Student: The target is the broad specificity phosphatase PhoE from Xylariales, and the binder is a nanobody.

Target sequence: MAPVIYLVRHAQGYHNLSKENEQLRDPDLTELGKQQCADLCKRFPFHDKITHLVASPMRRTIYTCLLSFAPVAEAGKIITALPDAQEVSLQPCDHGSDPAKLRAEFGAKVDFSHVPENWNDKSPKTKYYPDPKLLAARARDARLWLRDLVREAGDDAQVVLVTHGGILHFLTGDWDGYSTHSGTGWSNTEFRSYEFEDSTYEDPNASLKETKSSRRERRGSAIP

Starting nanobody: QVQLQESGGGLVQAGGSLRLSCAGSGRTLSKSMVAWFRQAPGKEREFVSSIYWRDGATVYRDSVKGRFTIARDNAANAVYLQMNSLKPEDTAVYYCAALDRVTQQYYWGQGTQVTVSS

This is the structural model for those sequences.
Amino acid sequence: MAPVIYLVRHAQGYHNLSKENEQLRDPDLTELGKQQCADLCKRFPFHDKITHLVASPMRRTIYTCLLSFAPVAEAGKIITALPDAQEVSLQPCDHGSDPAKLRAEFGAKVDFSHVPENWNDKSPKTKYYPDPKLLAARARDARLWLRDLVREAGDDAQVVLVTHGGILHFLTGDWDGYSTHSGTGWSNTEFRSYEFEDSTYEDPNASLKETKSSRRERRGSAIP
Amino acid sequence: QVQLQESGGGLVQAGGSLRLSCAGSGRTLSKSMVAWFRQAPGKEREFVSSIYWRDGATVYRDSVKGRFTIARDNAANAVYLQMNSLKPEDTAVYYCAALDRVTQQYYWGQGTQVTVSS
Repeated sequence: MAPVIYLVRHAQGYHNLSKENEQLRDPDLTELGKQQCADLCKRFPFHDKITHLVASPMRRTIYTCLLSFAPVAEAGKIITALPDAQEVSLQPCDHGSDPAKLRAEFGAKVDFSHVPENWNDKSPKTKYYPDPKLLAARARDARLWLRDLVREAGDDAQVVLVTHGGILHFLTGDWDGYSTHSGTGWSNTEFRSYEFEDSTYEDPNASLKETKSSRRERRGSAIP
Repeated sequence: QVQLQESGGGLVQAGGSLRLSCAGSGRTLSKSMVAWFRQAPGKEREFVSSIYWRDGATVYRDSVKGRFTIARDNAANAVYLQMNSLKPEDTAVYYCAALDRVTQQYYWGQGTQVTVSS
């Protein structure tokens, strides 16, 4: 049995409603976004198998994780915040909150030990600057981090990562529907399942491959 | 395997102080975060304070901020909660919890009773 990574795009945030709202810093989920989380919670069939919850440290991804995977969190799983999974753009909506604010907001529900004080600095000299080469390297770092997690957790690892539409294309190498101007092929609260291509964990890129069942489910939903 | 042992609870008058200790025995399963929770009879267990082991960053519940201080002692593999200006509403069983990064769950101690009389 190979470890599985469930990649999830966050639910609708206020920035998704209009271009003007992209000026909102680290925005909350909309009421429709909360409903999308409730719907994901009902349709996700593997809550009892999830061993790890991981989310980008953006508020919308943390709330998506808490609401959509409530049975897992209520069973005692604590979310790990992963800054390399943050969104790509320089827009204010993709500017994360300071760690002290996040720690106060989420308390003991989220582990911020991997989130450095400057994780939300996207200036040109940081790893978070959205140059394509830096984005590819950061996505590789996120995949390597996930690989280390499943190596330590064992072959039964079942990991949820809640992240963003832009970075998901860099994480997966699947560019269907990607646009540099806020386009993505992922719907809000869509999930897809992945495995590491190299089961020996020696691939320096830690490449992910979508499972056949995940690909099959997506094809079914596209046919009326 | 018992990993955490609380001590330092007891009966104290309002305005008094107590110092709780949480000692790890055997190996420590988490070095990311250690937290104190409390539970009064008939109430849900609630967060009190936490400390991030590596950098010492702390978080406090609003109702205890300024009165309680959490600190770590790396050499002793222990965490302390200094509780000053105690109030009757602080009466509870206090639990130490450490985050196990492999399982992403808290491991809990057995609890220590704190009773604050008026």

How does this design sit on the target?

Tutor: Every structure and outcome here is computed, and none is confirmed by experiment. Numbering runs sequentially along each chain, without an antibody scheme.

The nanobody's CDR3 loop, from Leu99 to Tyr106, lies against the target strands carrying His52 and Ile78 and forms backbone hydrogen bonds there. In CDR2, Tyr52, Ala57 and Val59 gather around the target's helical Arg103. The framework residues Phe37 and Phe47 rest on Ala108 in a target loop.

Student: Binder Tyr52 touches the target's Arg103, Phe112 and Ser113, and hydrogen-bonds to the Phe112 backbone. What does mutating tyrosine 52 to arginine do?

Tutor: It is strongly disfavored by the calculation, and the starting design remains the parent. No reliable pose emerges. Replacing a ring with a flexible, positive side chain probably spoils the fit, especially beside the target's own Arg103.

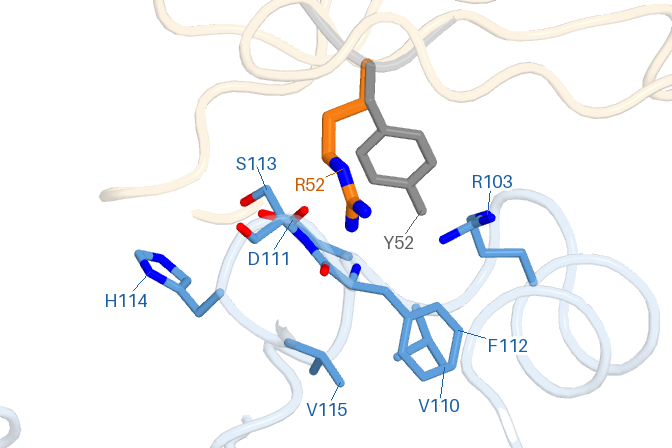
Tyrosine 52 to arginine is overlaid on the parent's pose, with the old side chain gray, the new one orange, and target residues including Arg103, Phe112 and Ser113 blue. Only one of the repeated predictions is pictured each time, with dashes for its possible hydrogen bonds; the text follows the consensus of the predictions, so the two can differ.

Student: In CDR3, Val102 leans on the target's Glu152 and hydrogen-bonds through its backbone to target His52. What about valine 102 to tyrosine?

Tutor: That is predicted to be very harmful, so it is dropped. The nanobody cannot be placed with confidence. A long, rigid aromatic side chain may be too much for the space beside that helix.

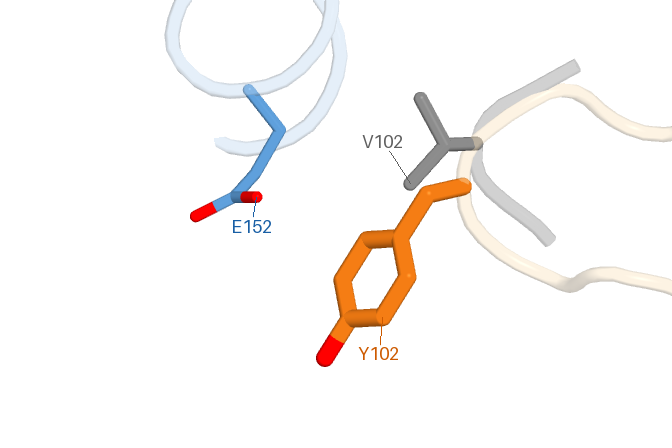
Valine 102 to tyrosine is shown beside target Glu152.

Student: Further along CDR3, Tyr106 covers the target's Ile78 and Ala108 and hydrogen-bonds to the Ala108 backbone. How does tyrosine 106 to asparagine fare?

Tutor: The calculation disfavors it heavily, and the parent stays. There is no dependable pose to inspect, but short, polar asparagine is plausibly a poor cover for those nonpolar side chains.

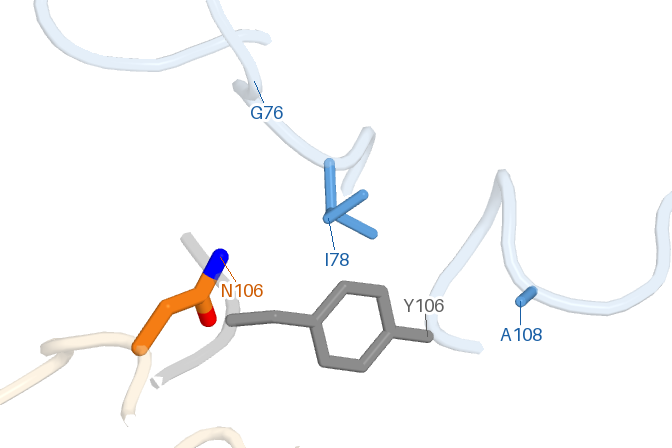
Tyrosine 106 to asparagine is overlaid on the parent's pose near target Gly76, Ile78 and Ala108.

Student: Back beside the target's Glu152 and His52, what happens with valine 102 to leucine?

Tutor: This variant is favored and becomes the parent. Leu102 keeps valine's contacts and also reaches target Ala153. Elsewhere, binder Arg101 gains a hydrogen bond to target Ser113, while binder Gln105 loses touch with target Gly76. Leucine seems to offer extra reach toward the helix without tyrosine's bulk.

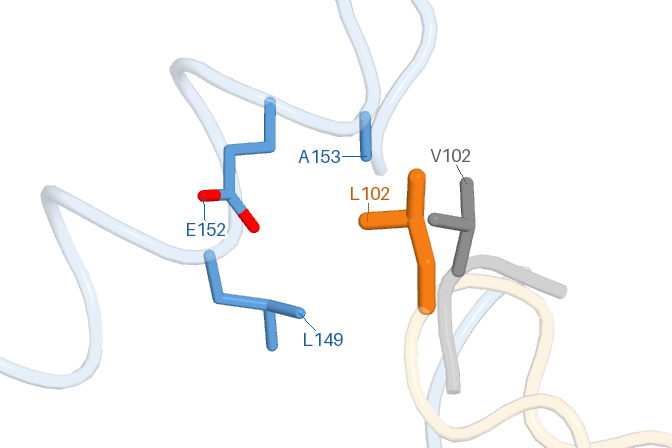
Valine 102 to leucine is shown with target Leu149, Glu152 and Ala153.

Student: The binder's neighboring Thr103 uses its backbone to hydrogen-bond to target Lys77. What does threonine 103 to alanine do?

Tutor: It is predicted to be helpful and is carried forward with Leu102. The same backbone bond remains, so the contacts do not explain the gain. Perhaps a small, unbranched side chain lets the loop settle more easily.

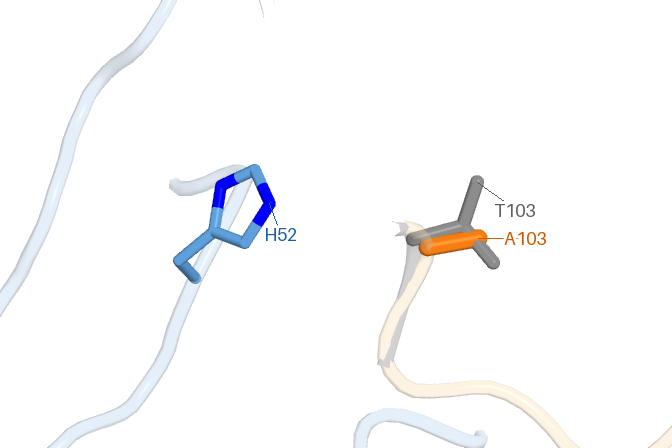
Threonine 103 to alanine is shown near target His52.

Student: Leu29, in CDR1, has no lasting contact with the target. What about leucine 29 to phenylalanine?

Tutor: The mutation is predicted to be harmless but brings no clear gain, so it is not kept. Phenylalanine makes no steady contact either, which probably explains the indifference.

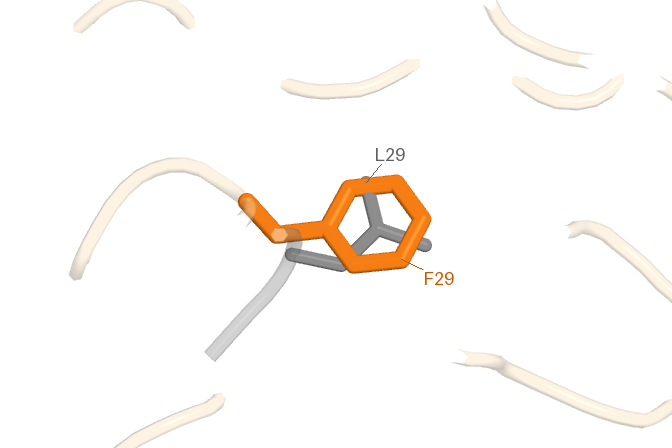
Leucine 29 to phenylalanine is shown with no target residue close enough to draw.

Student: Take tyrosine 52 to glutamine together with leucine 102 to valine. In this parent, Tyr52 lies against the target's Arg103, Phe112 and Ser113 and hydrogen-bonds to its Val110 and Phe112 backbones. Leu102 meets the target's His52, Glu152 and Ala153.

Tutor: The pair is strongly disfavored and is discarded, with no convincing pose. Returning to valine undoes an earlier gain, and glutamine probably cannot replace tyrosine's broad ring, but this variant cannot apportion the damage.

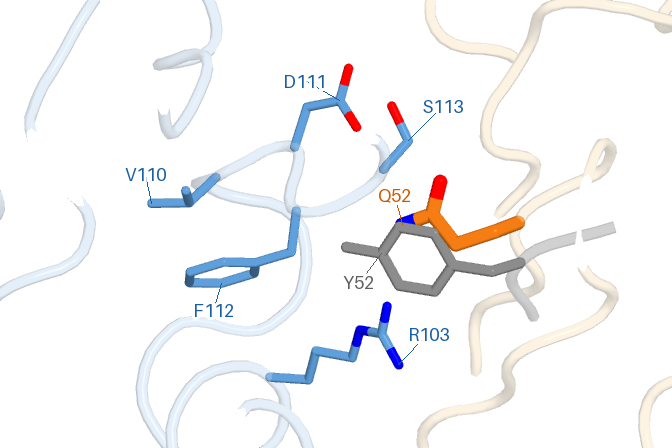
Tyrosine 52 to glutamine is shown with target Arg103 and Val110 through Ser113.

Student: Leu99, in CDR3, nestles against the target's Ile78 and Asp111. How does leucine 99 to glutamine come out?

Tutor: It is predicted to be very harmful, so leucine stays. The complex has no trustworthy arrangement. Glutamine is roughly similar in size, which suggests that the trouble is a polar amide where a branched hydrocarbon meets target Ile78.

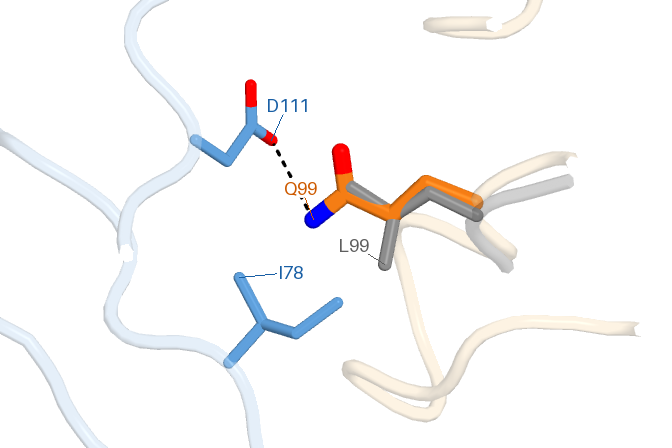
Leucine 99 to glutamine is shown with target Ile78 and Asp111.

Student: What about tyrosine 52 to phenylalanine? That removes only the hydroxyl from the residue facing target Arg103 and the loop around Phe112.

Tutor: The calculation strongly disfavors it, and tyrosine is retained. Phe52 still touches target Arg103, but loses the hydrogen bonds to the target's Val110 and Phe112 backbones and the packing against Phe112 and Ser113. The hydroxyl appears to anchor the ring to that loop, so aromatic character alone is not enough.

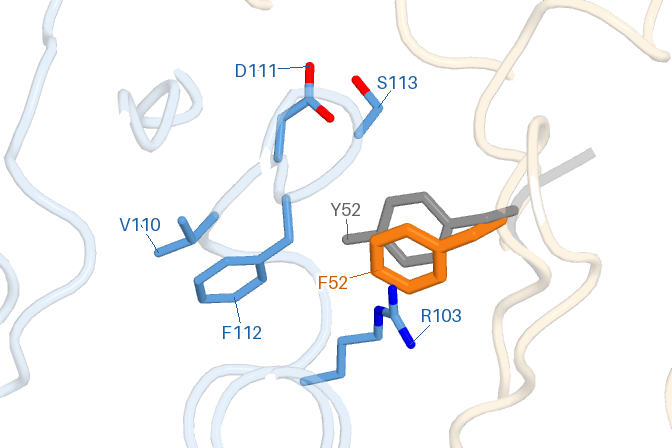
Tyrosine 52 to phenylalanine is shown among target Arg103, Val110, Asp111, Phe112 and Ser113.

Student: Binder Ala103 has just its backbone bond to target Lys77. What follows from alanine 103 to tryptophan?

Tutor: That is disfavored, and alanine stays. Trp103 keeps the bond and adds contact with the target's His52 and Ala153. However, binder Tyr52 loses its hydrogen bond to target Val110, and binder Gln104 loses its side-chain bond to the target's Ile78 backbone. The large ring may buy its contacts by shifting more valuable ones out of line.

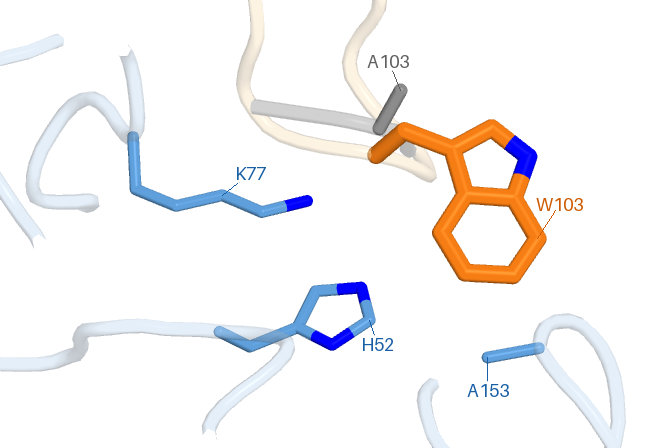
Alanine 103 to tryptophan is shown with target His52, Lys77 and Ala153.

Student: Binder Val59 touches target Arg103, and binder Leu99 touches the target's Ile78 and Asp111. What if valine 59 to threonine comes with leucine 99 to glutamate?

Tutor: Together they are predicted to be very harmful, and neither is kept. The pose becomes uncertain. Glutamate would put a negative charge near target Asp111 and the nonpolar Ile78, a plausible cause, though its effect cannot be separated from threonine's.

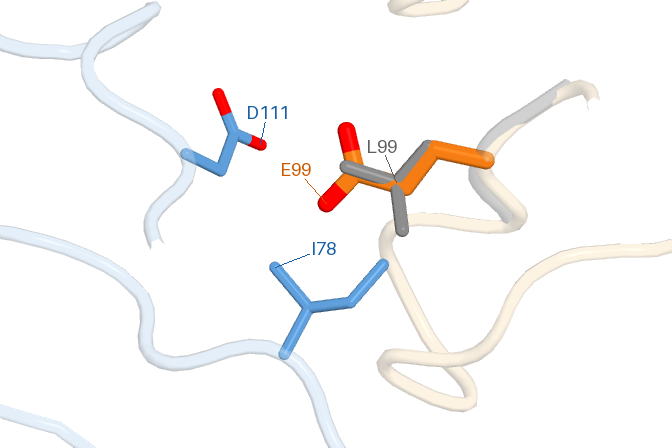
Leucine 99 to glutamate is shown beside target Ile78 and Asp111.

Student: Ala57, in CDR2, also rests on target Arg103. How about alanine 57 to isoleucine?

Tutor: The calculation is about neutral, so the parent is unchanged. Ile57 still meets target Arg103. Binder Arg101 gains a salt bridge to target Asp111, while binder Tyr52 loses its bond to target Val110. There seems to be room for a larger side chain, and those changes may offset each other.

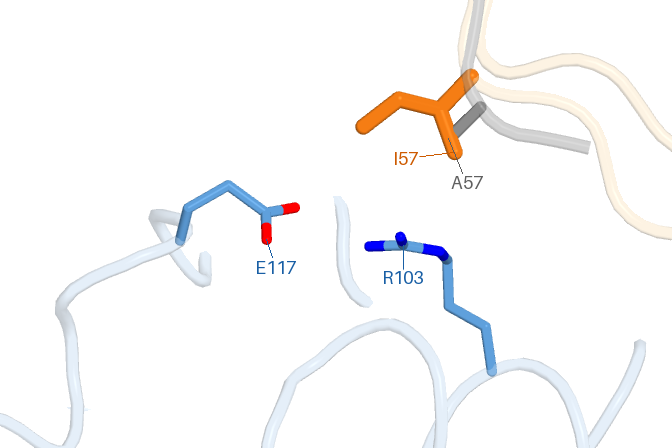
Alanine 57 to isoleucine is shown with target Arg103 and Glu117.

Student: And leucine 99 to arginine, at the position touching the target's Ile78 and Asp111?

Tutor: It is heavily disfavored and is set aside. No credible pose appears, although arginine could in principle pair with aspartate. Variants with a neutral polar, negative or positive residue here all fare badly, suggesting that the position needs nonpolar packing.

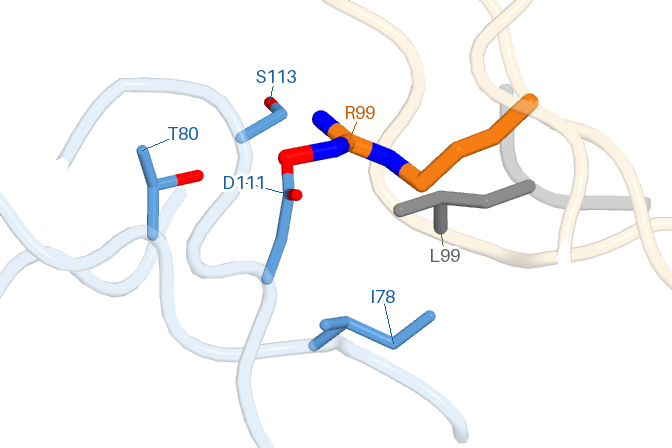
Leucine 99 to arginine is shown with target Ile78, Thr80, Asp111 and Ser113.

Student: Binder Gln104 lies against the target's His52, Leu53 and Ile78, and hydrogen-bonds to its Thr80 and the backbones of Leu53 and Ile78. Binder Tyr106 covers the target's Ile78 and Ala108. What about glutamine 104 to histidine with tyrosine 106 to valine?

Tutor: This combination is predicted to be very harmful, and the parent stands. The nanobody has no well-defined placement. Histidine may be unable to reproduce glutamine's hydrogen bonds, and valine may be too short to replace tyrosine, but neither mutation is isolated.

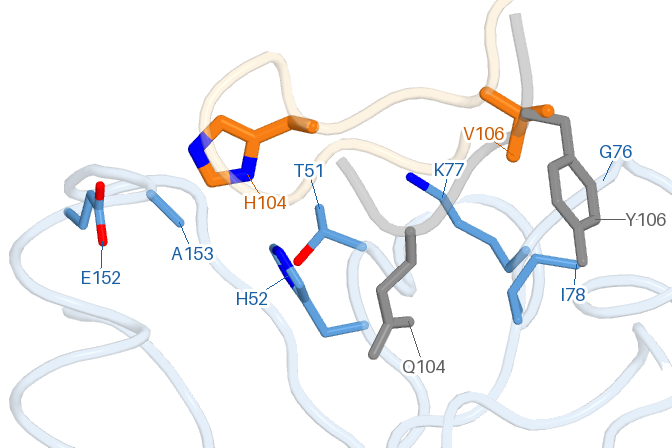
Glutamine 104 to histidine and tyrosine 106 to valine are overlaid on the parent's pose near target residues including His52, Lys77 and Ile78.

Student: Ser32 in CDR1 has no steady target contact, while Arg101 in CDR3 touches target Asp111 and hydrogen-bonds to target Ser113. How do serine 32 to glycine and arginine 101 to glutamine fare together?

Tutor: They are favored by the calculation, and this variant becomes the parent. Gln101 hydrogen-bonds to the target's Asp111 and Ser113, and Gly32 just grazes that serine. An amide can both donate and accept hydrogen bonds, which may suit this polar loop, while glycine may give room or flexibility. The credit belongs to the pair.

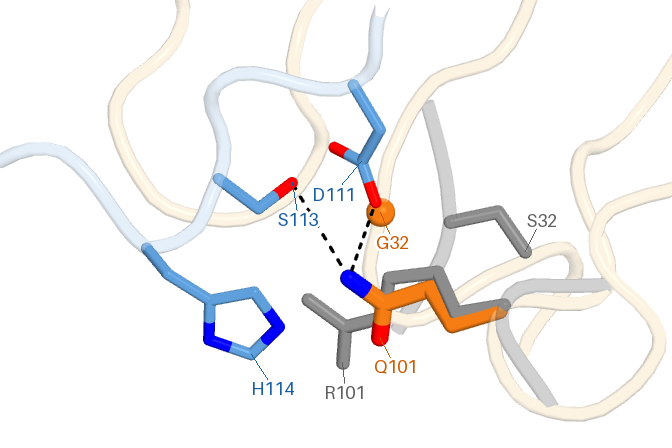
Serine 32 to glycine and arginine 101 to glutamine are shown with target Asp111, Ser113 and His114.

Student: Binder Tyr106 still covers the target's Ile78 and Ala108 and bonds to the Ala108 backbone. What does tyrosine 106 to methionine do?

Tutor: It is predicted to be harmless, about level with the parent, and is not adopted. Met106 only brushes target Ala108, so the contacts do not explain the tolerance. Tyrosine's hydrogen bond seems dispensable here, and the contrast with asparagine suggests that a sizable, largely nonpolar side chain matters more.

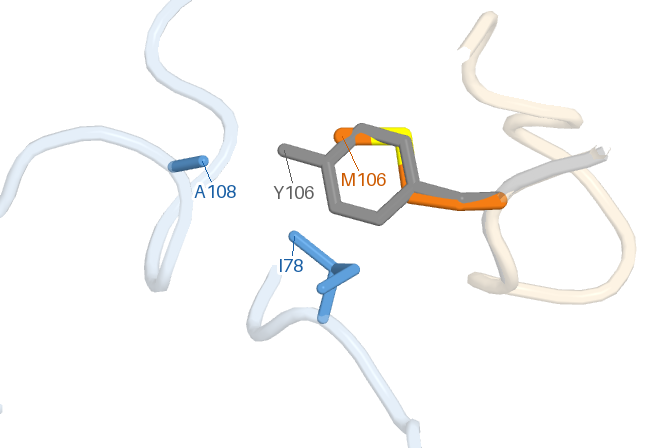
Tyrosine 106 to methionine is shown beside target Ile78 and Ala108.

Student: Which design comes out best overall?

Tutor: It combines valine 102 to leucine, threonine 103 to alanine, serine 32 to glycine and arginine 101 to glutamine. The calculation favors it over the start by a wide margin and predicts its interface with confidence.

Final nanobody: QVQLQESGGGLVQAGGSLRLSCAGSGRTLSKGMVAWFRQAPGKEREFVSSIYWRDGATVYRDSVKGRFTIARDNAANAVYLQMNSLKPEDTAVYYCAALDQLAQQYYWGQGTQVTVSS

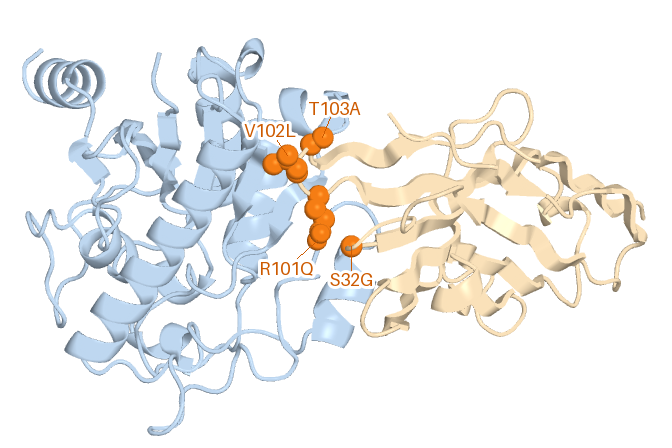
The whole final complex is shown with the target pale blue, the binder pale orange and the side chains that differ from the start as orange spheres.

Student: So what does this target want from a binder?

Tutor: The predictions favor tyrosine at binder position 52, with its hydroxyl reaching the target backbone at Val110 and Phe112, and leucine at 99 against target Ile78. Where CDR3 hydrogen-bonds through its backbone, they favor medium-sized, aliphatic leucine at 102 and small alanine at 103. Binder Gln104 ties into the target's strands, though its importance is not tested alone, and Gln101 with Gly32 is favored beside the target's Asp111 and Ser113. Binder position 106 accepts tyrosine or methionine, while 29 and 57 tolerate the larger residues tried.

The predictions argue against losing the hydroxyl at 52, putting polar or charged residues at 99, placing large aromatic rings at 102 or 103, and using a short, polar side chain at 106.